A glycine, the one residue with no side chain, sits among bulky hydrophobic neighbours in a helix of our target, a DUF1990 domain-containing protein from Actinomycetospora.

Here is the target sequence: MRLGAHPDPAGALRTIAGFELNYDPADTEGRGWHHDRVRHLLGDEEPGEPVPDGPFAIACGLVHDYEFAEPKIMHAYFHHDAELVGRNMLLEGRFAILRFPMGVRVDAEVDEVRDRADGTRERTWGWSYRTLEHHLERGRLVYEVIKNLDTGRVEFVMTGVSSRARIPNPIVALGFGVFGRMTQTRFYRLAGRRLARLVAEIYAGAERPVPRRVGPGDVVVAPTD

And here is our starting minibinder, 63 residues long: LEGIKRALNKYKGLYTPQQEAPSKKFLRVVRAAKKAGKLTPEVEKMVLLFAISFAEEVKEDAQ

In silico complex, binder last:
Amino acid sequence: MRLGAHPDPAGALRTIAGFELNYDPADTEGRGWHHDRVRHLLGDEEPGEPVPDGPFAIACGLVHDYEFAEPKIMHAYFHHDAELVGRNMLLEGRFAILRFPMGVRVDAEVDEVRDRADGTRERTWGWSYRTLEHHLERGRLVYEVIKNLDTGRVEFVMTGVSSRARIPNPIVALGFGVFGRMTQTRFYRLAGRRLARLVAEIYAGAERPVPRRVGPGDVVVAPTD
Amino acid sequence: LEGIKRALNKYKGLYTPQQEAPSKKFLRVVRAAKKAGKLTPEVEKMVLLFAISFAEEVKEDAQ
């Protein structure tokens, strides 16, 4: 837990690059595990393949760059030029003036067409990360942009499995034990609102936000406020 | 403890049910910590920061 801006994001990224996962990915069904799936409408396109510069394409770019997260809740530091799979990200959870640095690693990227139960097909692009040592949570979070190819509907879907990690600091354990689930659901809600707003604005001609450079090399912070 | 309660509940009139439940839990946990002798001045400062932080989020969410 920290007050104020991160003094050395590049150093922190080097440190978490040596970290392992803080949980067993095969063991996420027990007591204390939350399974979340949160869906947000982003807009509509004409049916068929994603429209160039349409809501799907815009959303994929924003999701790639972590620009969907609400700035008052979460920031991420990462190497912008890194390959997406294997990319380490230093998340900084915000609770007003309090800052909670937490490491994650991107474990997968998906780009595929799936069949739906209703007989329609959907194009899905997304990625996921898993939590590293010293994270306040343990688990996996999946971010997906989905276009139904038959209806043209574009959605953002967040799928999470999470549990509270062992928290050695008793003050942080108390605060996260009381407010953690509230903050987690607030993250999903505000991320969906932000992404939908940005997609609509950019589709209407606004400039797309890009992560800001915040140190040596290609280290950036997102989201842009 | 009364300082913590005042800070936490500064915007109580704006609570959603999702905010009211954790606010009550927070005070319950803090009272238990005080009874156990674990609320040192250093701990009390950090607990107060959490209370202030919660209140600010209640205000922000209501706007």

That glycine is Gly175. Around it the target presents Ile171, Leu174, Val178, Phe179 and Met182, with Phe95, Leu98 and Phe100 on nearby strands and Arg186 and Arg189 toward one end. The binder meets this surface with its second and third helices. Every structure we discuss is a computer model, and every effect on binding is calculated from such models, not measured.

## Variant 1: Phe50Asp and Phe54Tyr

We begin in binder helix 3, with Phe50Asp and Phe54Tyr. Phe50 rests against the target's Met1, Phe95, Leu98, Phe100, Ile171, Gly175 and Phe179, while Phe54 meets Phe179 and Met182. Predicted binding is greatly reduced, and the binder can no longer be placed reliably. Burying a charge among hydrophobic groups is a likely cause, though we cannot separate the two substitutions.

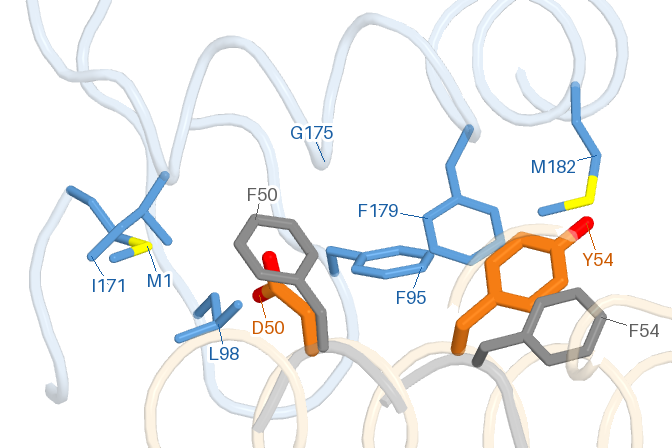
Phe50Asp and Phe54Tyr are laid onto the earlier pose, with old side chains gray, new ones orange, and target residues including Phe95, Phe179 and Met182 blue. These views use one predicted model apiece and draw its polar contacts as dashes; the description keeps to bonds found in a majority of the models.

## Variant 2: Phe50Val

Back on the starting design, Phe50Val trades that same ring for a small, branched hydrocarbon. The substitution is predicted to be deleterious, and again the pose is uncertain. Hydrophobicity alone seems insufficient, as valine is probably too short to span the target's helix and strands.

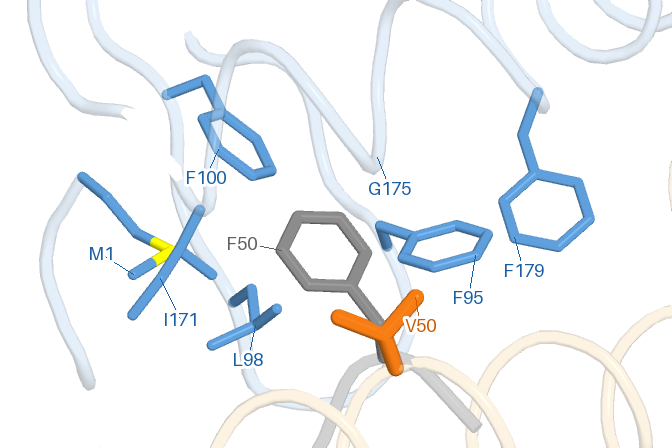
Phe50Val is shown with target residues Phe95, Leu98, Phe100, Gly175 and Phe179.

## Variant 3: Leu8Ile and Gln19Arg

Now take Leu8Ile in helix 1 with Gln19Arg in helix 2. The original residues only graze the target, at Phe179 and Met182 respectively. The pair is predicted to be strongly deleterious, and no dependable pose emerges. Such faint contacts do not explain so large a loss, and either substitution could be responsible.

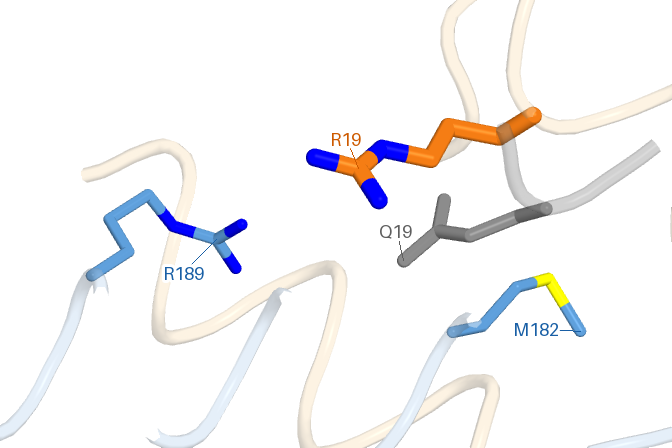
Gln19Arg appears beside the target's Met182 and Arg189.

## Variant 4: Ala33Leu and Val47Leu

Ala33Leu, in helix 2, and Val47Leu, in helix 3, enlarge residues that make no consistent contact with the target. Together they improve predicted binding. Both leucines just reach the target's Leu174, and Leu47 also brushes Ile171. They may fill out the edge of the hydrophobic interface, although neither can take the credit alone. This variant becomes the running best.

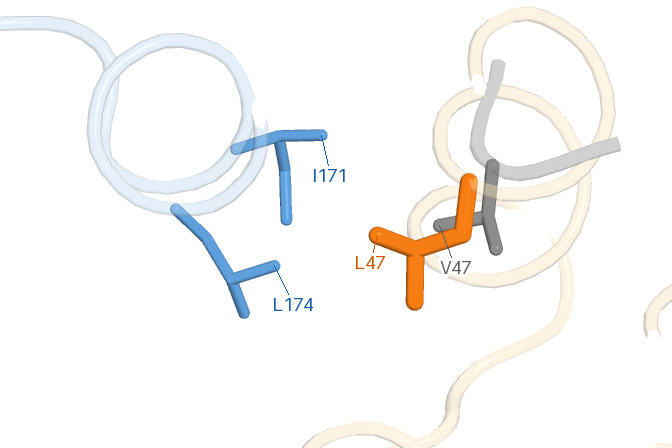
Val47Leu is drawn with the target's Ile171 and Leu174.

## Variant 5: Met46Val

Met46Val shortens a helix 3 residue that lies against the target's Met1 and Ile171. Predicted binding is essentially unchanged. Valine retains only Ile171, while the binder's Leu33 settles more closely on the target's Leu174. The reach to Met1 appears dispensable, but with nothing gained, Met46 stays.

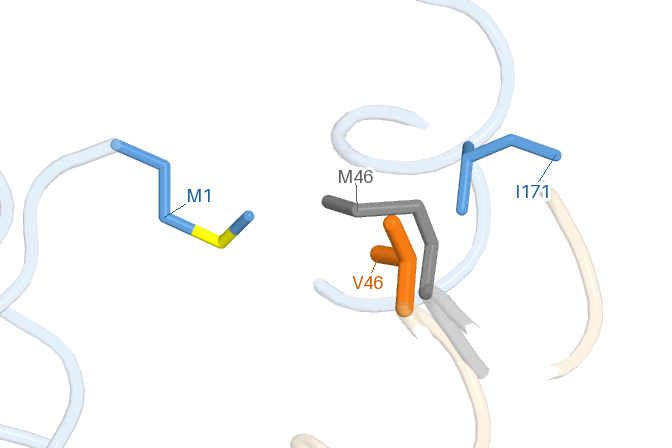
Met46Val is seen next to target residues Met1 and Ile171.

## Variant 6: Val29Lys

In helix 2, Val29Lys puts a charged residue where valine touches the target's Leu174. It is predicted to be beneficial. Lysine keeps Leu174 and also reaches Val178. Remember that its charge sits at the end of a long hydrocarbon stem, which can plausibly cover these residues while the tip stays in water. Lys29 joins the running best.

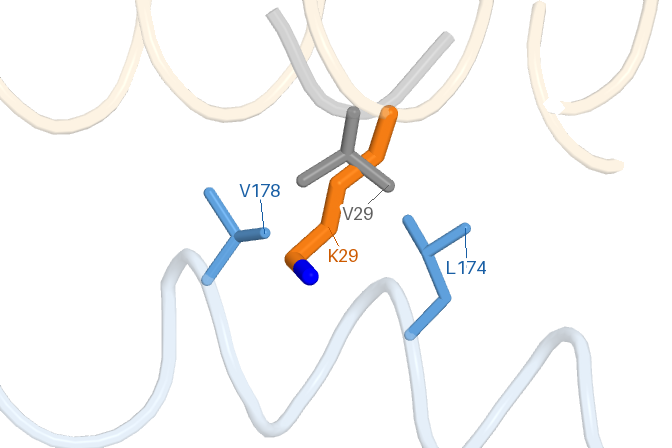
Val29Lys is shown alongside the target's Leu174 and Val178.

## Variant 7: Phe50Asn

Phe50Asn brings a small amide to the position facing the target's Phe95, Leu98, Phe100, Gly175 and Phe179. Here predicted binding is sharply reduced. Asparagine loses Phe100 and only skims the others, so it probably leaves a hollow and puts a polar group in oily surroundings. A new hydrogen bond from the binder's Lys25 to the backbone of the target's Gly177 does not make up for it.

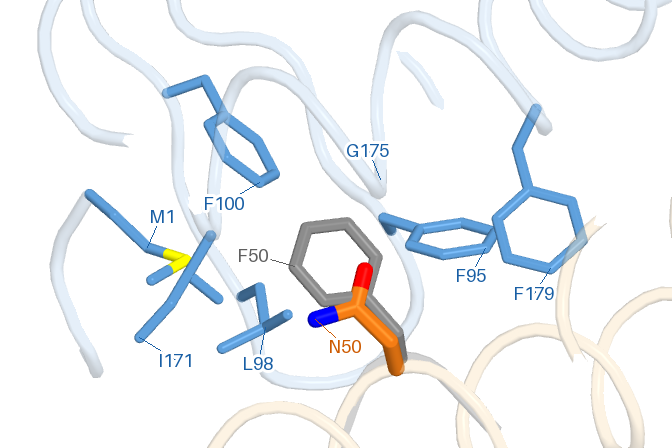
Phe50Asn appears among target residues including Phe95, Leu98, Gly175 and Phe179.

## Variant 8: Met46Glu

What about an acid beside the target's Met1 and Ile171, where the binder has methionine? Met46Glu is predicted to be neutral. Glutamate keeps Ile171 but not Met1, and the binder's Phe50 and Ser53 pick up the target's Ile171 and Leu98, respectively. Since valine is tolerated too, this position is probably partly exposed. The running best stands.

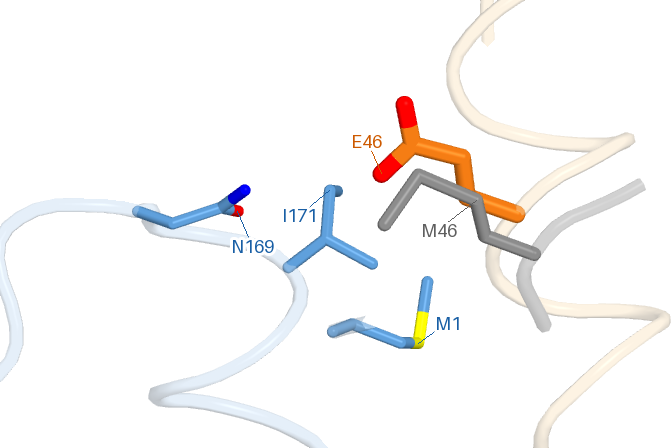
Met46Glu is drawn near the target's Met1, Asn169 and Ile171.

## Variant 9: Arg6Lys

Arg6Lys exchanges one positive residue for another in helix 1, where arginine has no lasting contact with the target. Predicted binding is about the same. Lysine also stays clear of the interface, which likely explains the result, and we keep Arg6.

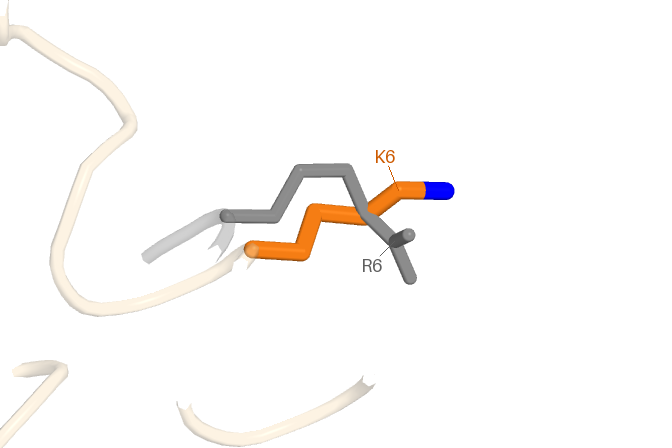
Arg6Lys is shown with no target residue near enough to draw.

## Variant 10: Glu57Ile

Glu57Ile replaces a helix 3 glutamate that leans on the target's Phe95 and forms a salt bridge with Arg186. Predicted binding is greatly improved. Isoleucine gives up the salt bridge but touches both residues, and a nonpolar side chain may simply suit the aromatic ring and the arginine's stem better.

Contacts shift elsewhere too. The binder's Pro22 gains Met182, Leu47 closes on Leu174 and Lys25 bonds to the Gly177 backbone, while Lys29 and Leu49 ease away from the target's Val178 and Leu98. We carry Ile57 forward in the running best.

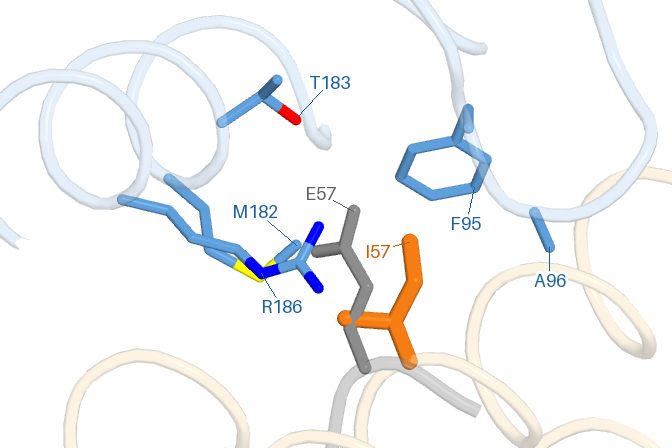
Glu57Ile is seen with target residues including Phe95, Met182 and Arg186.

## Variant 11: Leu49Glu

Leu49Glu changes a helix 3 leucine that now only brushes the target's Ile97 and Leu98. This one is predicted to be deleterious. Glutamate makes glancing contact with Met1 and Leu98. A charge may be costly beside this hydrophobic patch, though contacts this light leave the reason open.

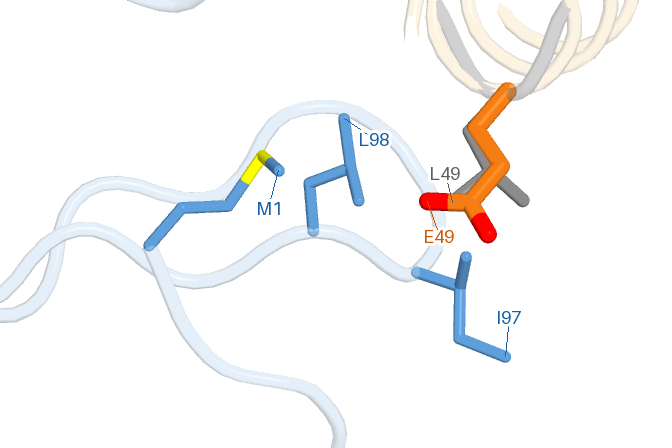
Leu49Glu appears by the target's Met1, Ile97 and Leu98.

## Variant 12: Glu60Trp

Near the end of helix 3, Glu60Trp removes a salt bridge to the target's Arg186. The exchange is predicted to be neutral. Tryptophan lies against the target's Lys72 and Ala96 instead, and the binder's Leu49 regains Leu98. New packing may roughly offset the lost charge pair. Glu60 remains in the running best.

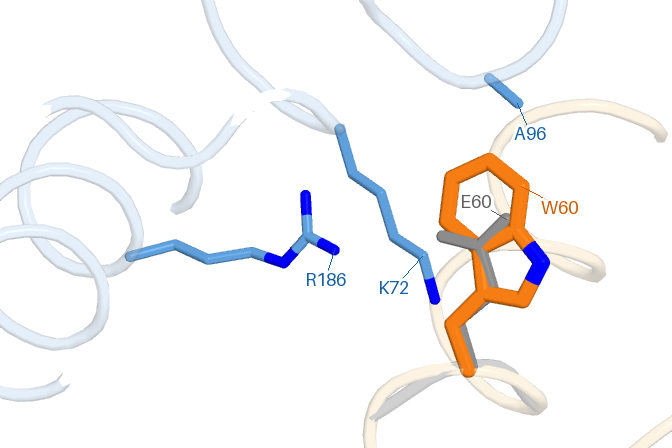
Glu60Trp is drawn with target residues Lys72, Ala96 and Arg186.

## Variant 13: Phe54Leu

Phe54Leu takes away a helix 3 ring that currently contacts the target's Phe95, Phe179 and Met182. Predicted binding is reduced. Leucine touches the same residues, while helix 2 gains some contacts and loses others, including the Lys25 hydrogen bond. The partners alone do not explain the result, but a broad ring may cover this aromatic surface more fully.

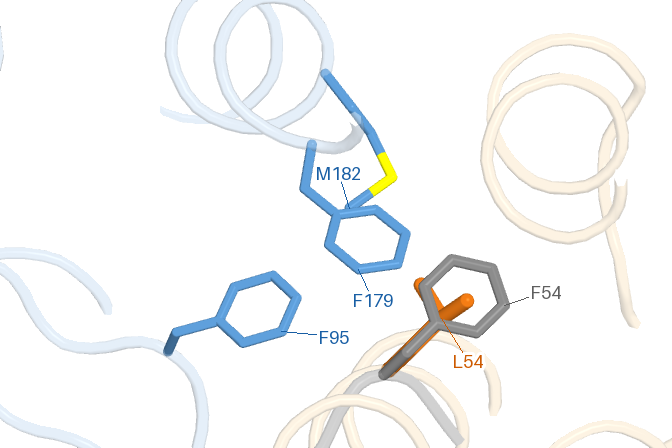
Phe54Leu is shown against the target's Phe95, Phe179 and Met182.

## Variant 14: Ser53Trp and Ile57Val

Ser53Trp and Ile57Val come together in helix 3. Ser53 touches the target's Phe95 and hydrogen bonds to its backbone, and Ile57 meets Phe95 and Arg186. The combination is predicted to be deleterious. Tryptophan reaches Phe95, Phe179 and Met182 but loses the hydrogen bond, and valine keeps only Arg186. The binder's Pro22 and Lys25 also lose contacts. The large ring may nudge the binder out of place, or the shorter residue at 57 may be the cost.

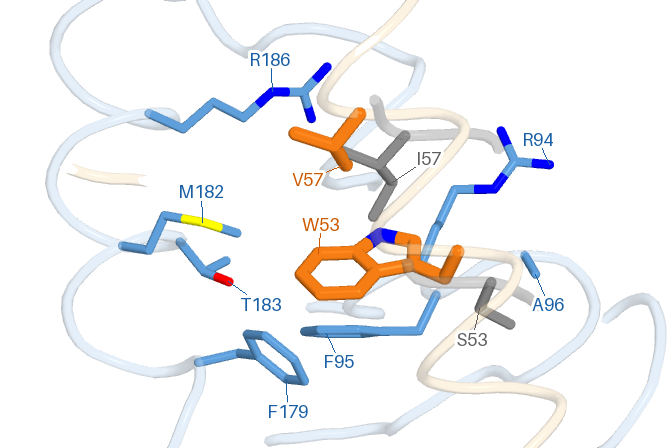
Ser53Trp and Ile57Val appear with target residues including Phe95, Phe179, Met182 and Arg186.

## Variant 15: Val43Thr

Val43Thr swaps a methyl for a hydroxyl where helix 3 meets the target's Ile171. It leaves predicted binding practically unchanged. Threonine preserves that contact, probably because it shares valine's shape, and the binder's Leu47 also engages Ile171. We stay with Val43.

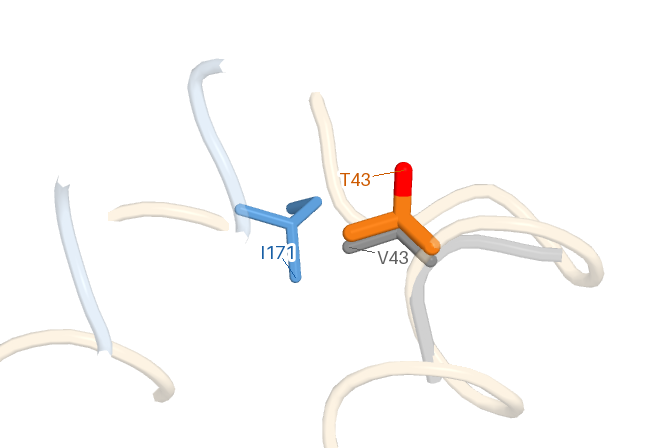
Val43Thr is seen beside the target's Ile171.

## Variant 16: Gln19Asn and Phe50Met

Gln19Asn shortens the helix 2 residue that grazes the target's Met182, and Phe50Met replaces the ring lying between the target's helix and strands. Predicted binding is much reduced. Asn19 still grazes Met182, but Met50 holds only Ile171 and Gly175, and the binder's Leu47 loses Leu174. The missing ring is the likelier cause, although position 19 may contribute.

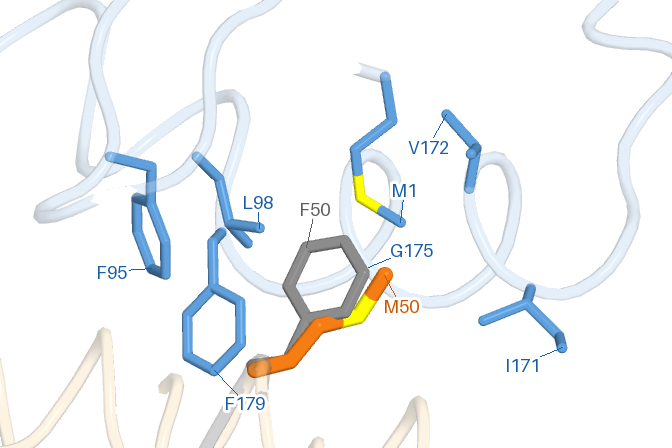
Phe50Met is drawn among target residues including Phe95, Ile171, Gly175 and Phe179.

## What this target asks of a binder

The best design overall is variant 10, which carries Val29Lys, Ala33Leu, Val47Leu and Glu57Ile. Its predicted binding is greatly improved over the start, and its interface is modelled with confidence.

Here is its sequence: LEGIKRALNKYKGLYTPQQEAPSKKFLRKVRALKKAGKLTPEVEKMLLLFAISFAEIVKEDAQ

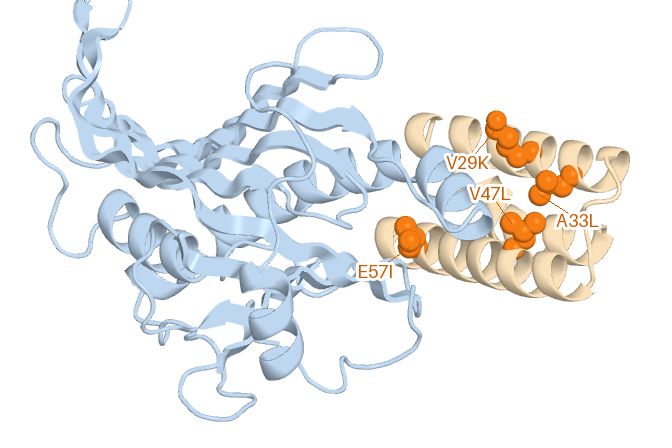
The whole final complex has the target in pale blue and the binder in pale orange, with side chains that differ from the start as orange spheres.

So what do the predictions favor? At the centre, they favor phenylalanine at binder position 50, over the target's Gly175 and reaching its strands, and phenylalanine over leucine at 54. At 57 they strongly prefer isoleucine to glutamate, even at the price of a salt bridge. Between these rings and Ile57 lies the small Ser53, bonded to the target's backbone, though it is never varied alone.

Along the target's Leu174 and Val178, they favor a long lysine at 29 and the leucine pair at 33 and 47. The binder's Pro22, Lys25 and Phe26 also line this helix, and Asp61 pairs with the target's arginines, but these positions are untested. Positions 43, 46 and 60 tolerate the alternatives tried. The predictions argue against a smaller or polar residue at 50 and an acid at 49, and against the pairs Ser53Trp with Ile57Val and Leu8Ile with Gln19Arg.